The surface covered by this antibody Fv lies along two helical stretches of Mediator of RNA polymerase II transcription subunit 22. It is mostly polar and charged, with a few small hydrophobic spots among the acidic, basic and amide side chains.

Target sequence: MASTSSKKEAKLTESKEAQLKSYEKQVKDNIASMLDNFTEIIRQAKVTDSSQTRQTTEGEQVNYEISVRAANVVRAGDSLMKLVSDLKQFLILNDFSAIGDSVESSRMKYKSNEEENDRKIMALRDEVASDLYLLEDEYFNSAVK

Starting Fv: VH: EVKLVESEGGLVQPGSSMKFSCTASGFIFSDYNMAWVRQVPGKGLEWVANIDSDDGDTDYLDSLKSRFIISRDNAKNILYLQMSSLKSEDTATYYCARGLGTYQILYWGQGTTLTVSS VL: DIVMTQSQKFMSTSVGDRVSVTCKASQNILNSLAWYQQKPGQSPKALIYSANFIGSGVPDRFTGSGSGTDFTLTINNVQSEDLAYFCQQALDVPVTFGGGTKLEIK

Binder residues carry the label VH or VL, and unlabelled residues belong to the target. Numbering is sequential along each chain. At the start, VH CDR3 lies across the stretch from Lys25 to Asp36, VL CDR1 and CDR3 sit by Ser22 to Gln26, and VL CDR2 and nearby framework cover Tyr64 to Ala76. All structures and binding effects described here are computed, and none has been measured.

We begin with VL L91E in CDR3, where the leucine rests against Ser22 and makes a backbone hydrogen bond with Lys25. The mutant is predicted to bind better and becomes the baseline, the design on which we build and against which we compare. The glutamate hydrogen-bonds to Ser22 and takes over the Lys25 salt bridge from VL Asp92, while VL Ser32 and VL Ala90 gain hydrogen bonds to that lysine. An acid probably suits this polar, basic spot better than a hydrocarbon does.

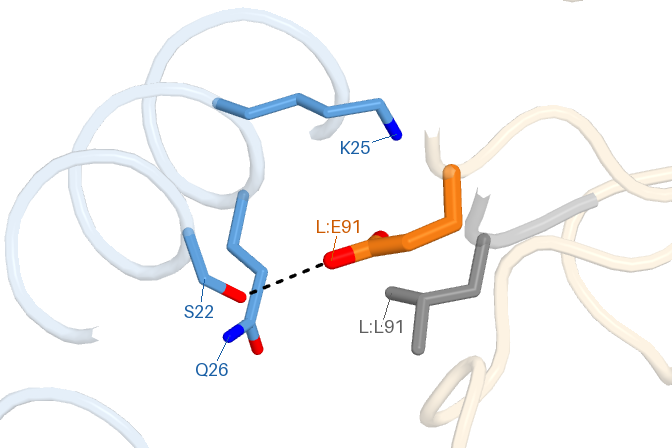
VL L91E beside Ser22, Lys25 and Gln26, with the old side chain gray, the new one orange and target residues blue. Here and below, any dashes link polar atoms that lie close in one sampled model; the text follows the consensus of the predictions, so the two can differ.

VH L100R and VH T102E both alter CDR3. The leucine lies against Ala32, Ser33 and Asp36, and the threonine touches Lys25 and bonds to Asp29 through side chain and backbone. This pair ranks worse. The arginine reaches Leu35 and the glutamate pairs with Lys28, but the side-chain bond to Asp29 and the VL Glu91 salt bridge disappear. The new contacts apparently do not repay those losses.

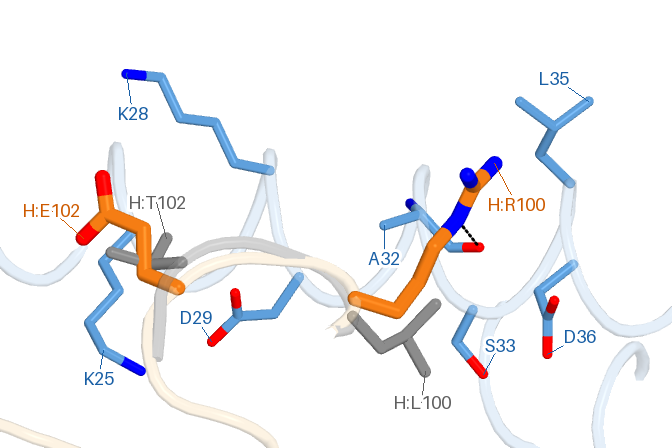
VH L100R and VH T102E with Lys25, Lys28, Asp29, Ala32, Leu35 and Asp36.

VH G101F and VH T102Y put rings in the same loop, replacing a glycine that only grazes Asp29 and Ala32 and the threonine bonded to Asp29. The result is predicted to be strongly deleterious. No reliable bound arrangement emerges, so crowding by the rings is only a guess.

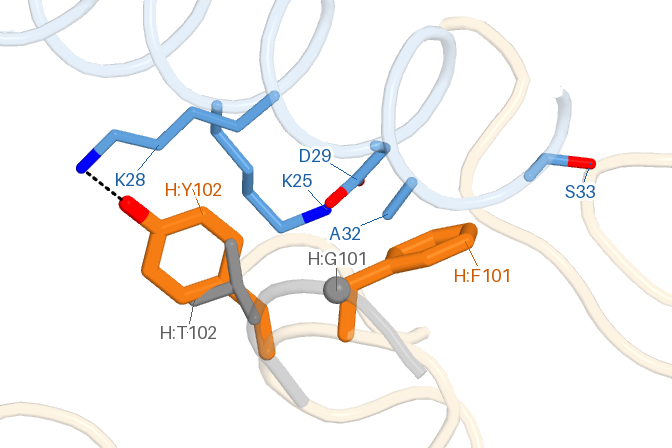
VH G101F and VH T102Y with Lys25, Lys28, Asp29 and Ala32.

Next come VL L30I, at a CDR1 leucine touching Gln26, and VL S56L, at a CDR2 serine hydrogen-bonded to Glu65 and Arg69. The modelled interface improves, and both substitutions join the baseline. The isoleucine makes only faint contact, while the new leucine lies against Glu40 and Glu65. Glutamates have carbon stems that a hydrophobic group can cover, which may explain the gain, although the two substitutions are not tested apart.

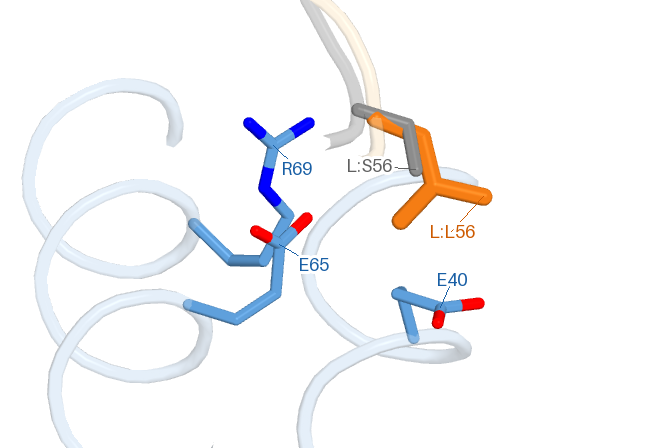
VL S56L with Glu40, Glu65 and Arg69.

VL N31Q changes a CDR1 residue with no stable target contact, and VL F53L replaces a CDR2 ring lying on Ser33, Asn72, Arg75 and Ala76. Together they rank better and are carried forward. The glutamine reaches Ser79 with a hydrogen bond, and the leucine keeps Asn72 and Arg75. VL Tyr49 loses its bond to Ser33, but VH Tyr103 now meets Lys25, VL Ser32 bonds to Gln26 and VL Glu91 to Ser22. The longer amide, the smaller hydrophobe or both may let the Fv settle more favorably.

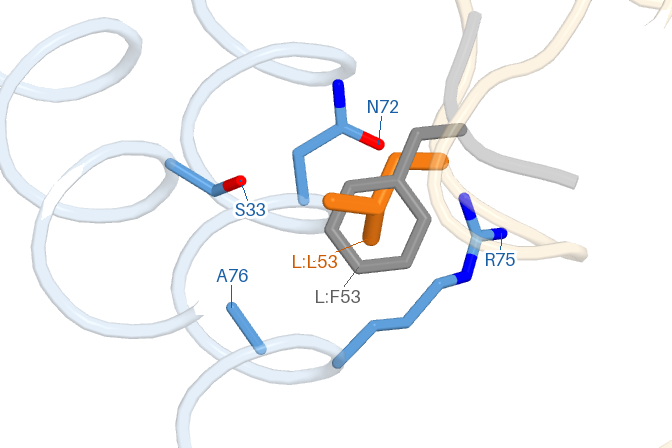
VL F53L with Ser33, Asn72, Arg75 and Ala76.

VH G101A adds a methyl group at the glycine near Asp29 and Ala32, while VL L56M replaces the leucine on Glu40 and Glu65. Predicted binding is worse. The alanine touches Lys25 and Lys28, and the methionine meets Asp36, Asn37, Glu40 and Arg69. However, the Fv shifts, breaking the salt bridge from VH Arg98 to Asp36 and moving VH Leu100 off Ala32 and Asp36. That displacement is the likely cost.

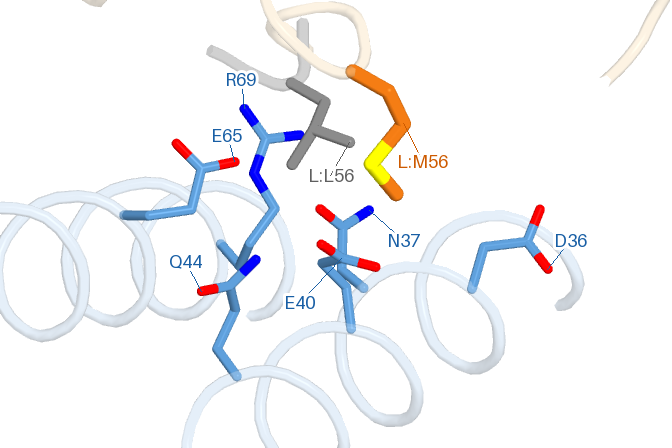
VL L56M with Asp36, Asn37, Glu40, Glu65 and Arg69.

Consider VH Y103Q, which removes the CDR3 ring beside Lys25, together with VL L53I, an isomer swap at the leucine on Asn72 and Arg75. This mutant ranks far worse. It cannot be placed on the target with confidence, so contacts cannot tell us which substitution is responsible.

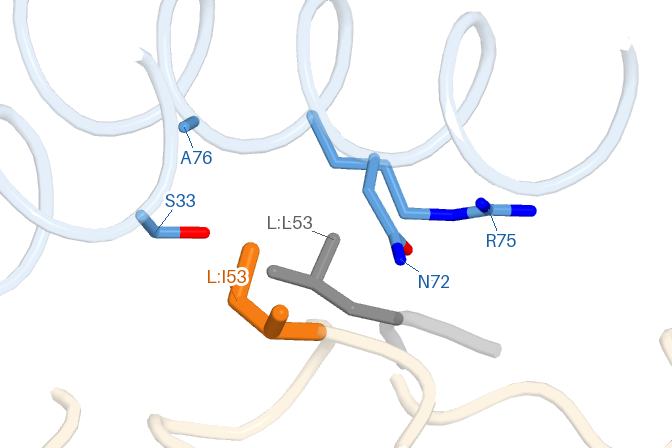
VL L53I with Ser33, Asn72, Arg75 and Ala76.

VL S32G removes a CDR1 serine hydrogen-bonded to Lys25 and Gln26, and VL N52H replaces a CDR2 asparagine with a backbone bond to Arg75. The modelled interface deteriorates. Both new residues merely brush the target, VL Gln31 trades Ser79 for Asn30, and VL Glu91 loses its salt bridge and its bond to Ser22. A loosened polar network is a plausible cause.

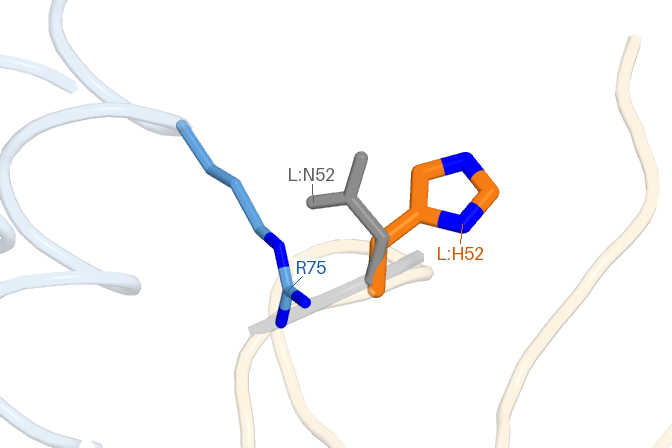
VL N52H beside Arg75.

The same VL S32G is now paired with VL L56R, at the leucine covering Glu40 and Glu65. This combination is predicted to be deleterious. The arginine forms a salt bridge with Glu40 but also approaches the positive charge of Arg43. VL Gln31 and VL Glu91 lose the same bonds as in the previous mutant, which suggests that the shared glycine causes that disturbance.

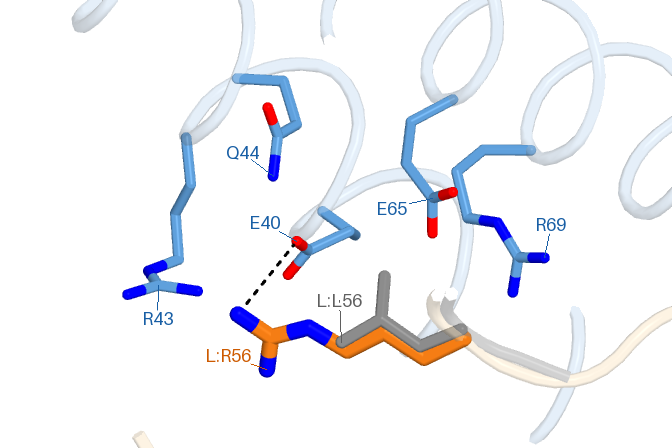
VL L56R with Glu40, Arg43, Glu65 and Arg69.

VH L100R returns, at the leucine on Ala32 and Asp36, alongside VL L56S, which reverts the leucine on Glu40 and Glu65. The mutant ranks below the baseline. The arginine pairs with Asp36, but VH Arg98 loses that same partner, and the serine scarcely reaches Glu65 or Arg69. Exchanging one salt bridge for another probably offers little to offset the lost packing.

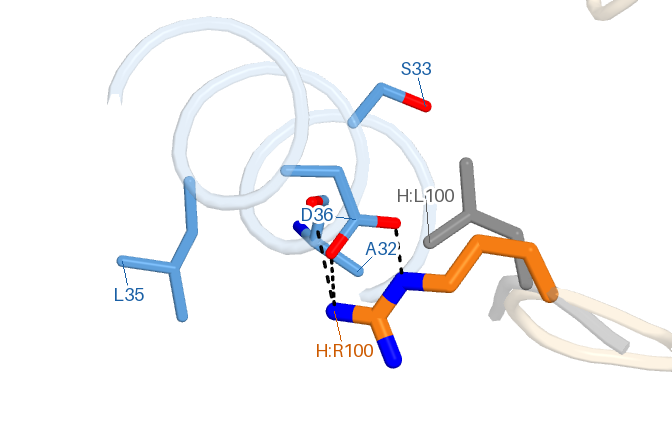
VH L100R with Ala32, Ser33, Leu35 and Asp36.

VL L53V, on its own, shortens the side chain that lies against Asn72 and Arg75. It is predicted to bind much worse. Valine retains only Asn72, and hydrogen bonds vanish between VL Asn52 and Arg75, VL Gln31 and Ser79, and VL Ser32 and Gln26. This position seems to need enough reach to meet Arg75. Branching next to the backbone may also fit poorly, which would agree with the earlier mutant carrying isoleucine here.

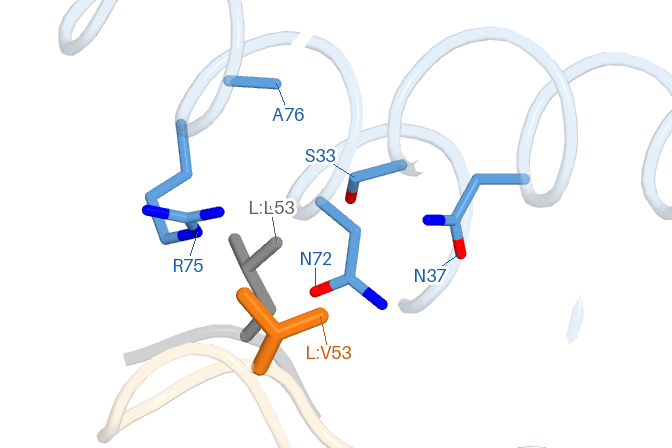
VL L53V with Ser33, Asn37, Asn72, Arg75 and Ala76.

VH G101E and VL L53E introduce acids at the glycine near Asp29 and Ala32 and at the leucine on Asn72 and Arg75. The modelled interface deteriorates sharply. The Fv moves, leaving VH Glu101 against Lys25 and Lys28 and VL Glu53 against Ala76, neither in a salt bridge. As in the mutant with VH Ala101, VH Arg98 and VH Leu100 let go of Asp36. Nearby opposite charges seem of little use when the geometry does not pair them.

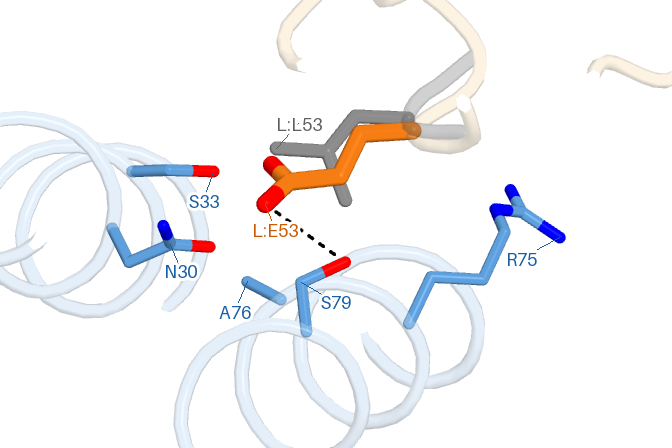
VL L53E with Ser33, Arg75, Ala76 and Ser79, the old binder being superimposed on the new pose.

In VL CDR2, S50L enlarges a serine that just skims Ser33, and G55T replaces a glycine with a backbone bond to Arg69. The pair ranks worse. The leucine gains contact with Asp29 and Asn30, but the threonine has no lasting hold on the target. Glycine may permit a backbone shape that threonine resists, or covering Asp29 with leucine may be costly.

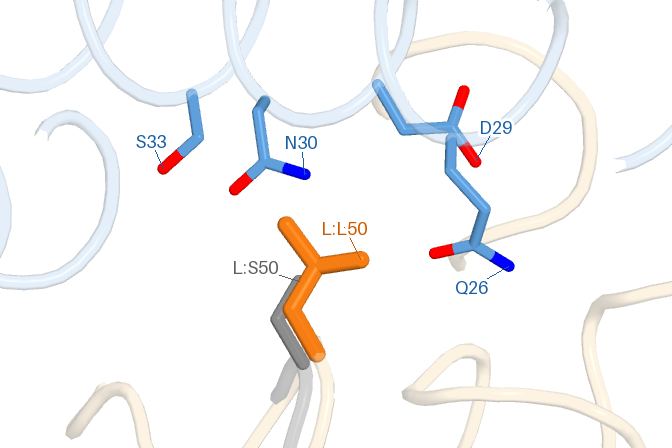
VL S50L with Gln26, Asp29, Asn30 and Ser33.

VL S32A removes only the hydroxyl that bonds to Lys25 and Gln26. The substitution is predicted to be neutral, and the baseline keeps serine. Alanine hardly touches either residue, so those hydrogen bonds appear to be worth little, perhaps because water can replace them. The mutants with glycine here may instead suffer from added flexibility or from their second substitutions.

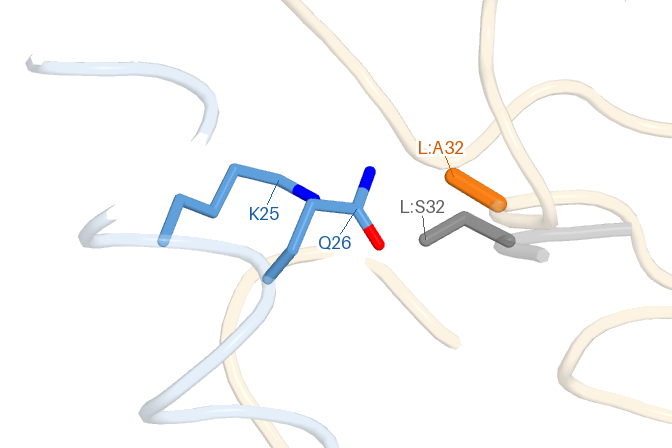
VL S32A with Lys25 and Gln26.

VH G101Y replaces the glycine by Asp29 and Ala32, while VL E91Q neutralizes the glutamate that pairs with Lys25 and bonds to Ser22 and Gln26. Predicted binding falls steeply. The glutamine keeps only Gln26. The tyrosine lies on Lys28 and Asp29, and VH Arg98 and VH Leu100 again leave Asp36. Both the missing charge and the displaced loop probably contribute.

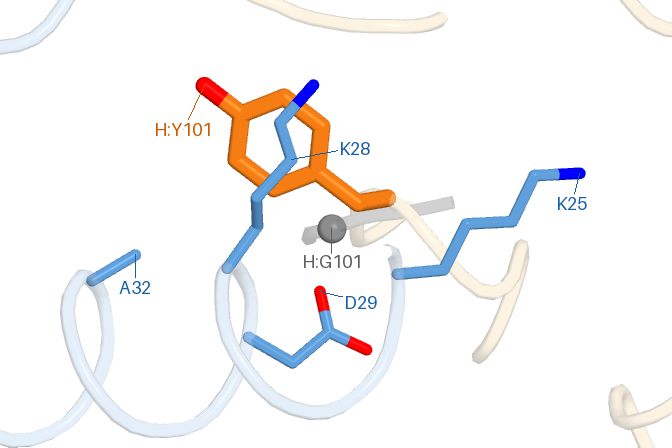
VH G101Y with Lys25, Lys28, Asp29 and Ala32, the old binder being superimposed on the new pose.

VL L53F restores the original ring in place of the leucine on Asn72 and Arg75, and VL E91T replaces the acid paired with Lys25. This mutant ranks far below the baseline. Phenylalanine regains Ser33 and Ala76, but threonine is left at the fringe of Lys25 and Gln26, and VL Ser32 loses its bond to Lys25. The broader aromatic contact apparently cannot make up for a weaker hold on the lysine.

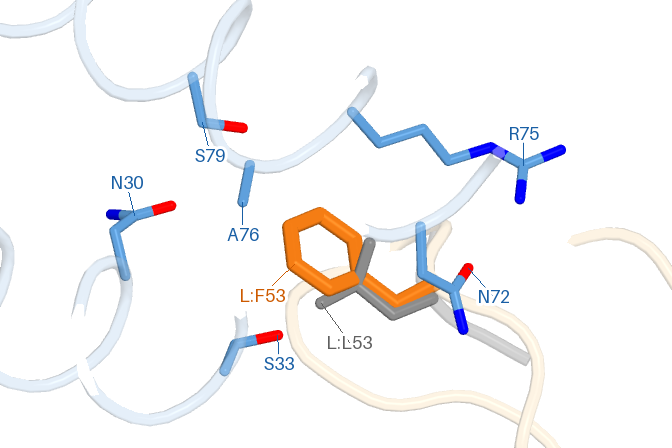
VL L53F with Ser33, Asn72, Arg75 and Ala76.

VL I54G strips the side chain from a CDR2 residue that touches Val68 and makes backbone bonds to Arg69 and Asn72, while VL E91D shortens the acid at Lys25. The predicted effect is strongly deleterious. Glycine keeps the backbone bonds but loses Val68, and neighboring VL Gly55 and VL Leu56 lose Arg69 and Glu40, respectively. Aspartate bonds to Ser22 but forms no salt bridge. Lost packing and insufficient reach are both plausible causes.

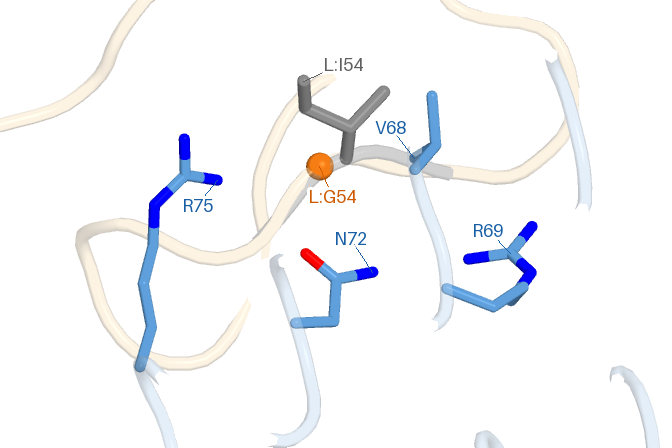
VL I54G with Val68, Arg69, Asn72 and Arg75.

The best design overall carries L30I, N31Q, F53L, S56L and L91E, all in VL. It ranks far better than the starting Fv, and its interface is predicted with moderate confidence.

Final Fv: VH: EVKLVESEGGLVQPGSSMKFSCTASGFIFSDYNMAWVRQVPGKGLEWVANIDSDDGDTDYLDSLKSRFIISRDNAKNILYLQMSSLKSEDTATYYCARGLGTYQILYWGQGTTLTVSS VL: DIVMTQSQKFMSTSVGDRVSVTCKASQNIIQSLAWYQQKPGQSPKALIYSANLIGLGVPDRFTGSGSGTDFTLTINNVQSEDLAYFCQQAEDVPVTFGGGTKLEIK

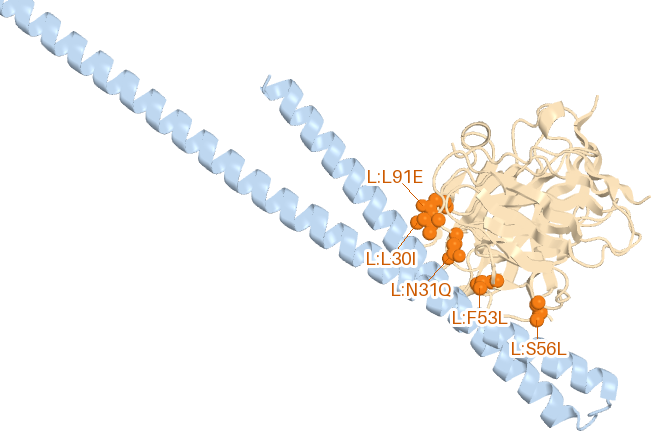
The final complex, with the target pale blue, the binder pale orange and side chains that differ from the start as orange spheres.

For this target, the predictions favor a glutamate at VL 91, with both the charge and the length to engage Lys25, and a leucine at VL 53 against Asn72 and Arg75. Single substitutions support both choices. Evidence from paired substitutions, which is less direct, favors leucine at VL 56 over Glu40 and Glu65, isoleucine at VL 54 on Val68, glutamine at VL 31 reaching Ser79, and glycine at VL 55 beside Arg69. At VL 32, serine and alanine serve about equally well.

In VH CDR3, the predictions favor the original residues: VH Arg98 paired with Asp36, VH Leu100 on Ala32 and Asp36, VH Thr102 bonded to Asp29 and VH Tyr103 against Lys25. Every mutant with a side chain at VH 101 ranks worse, although each also carries a second substitution. The predictions likewise argue against short, beta-branched or acidic residues at VL 53, neutral or shortened ones at VL 91, and new salt bridges gained at the expense of existing ones.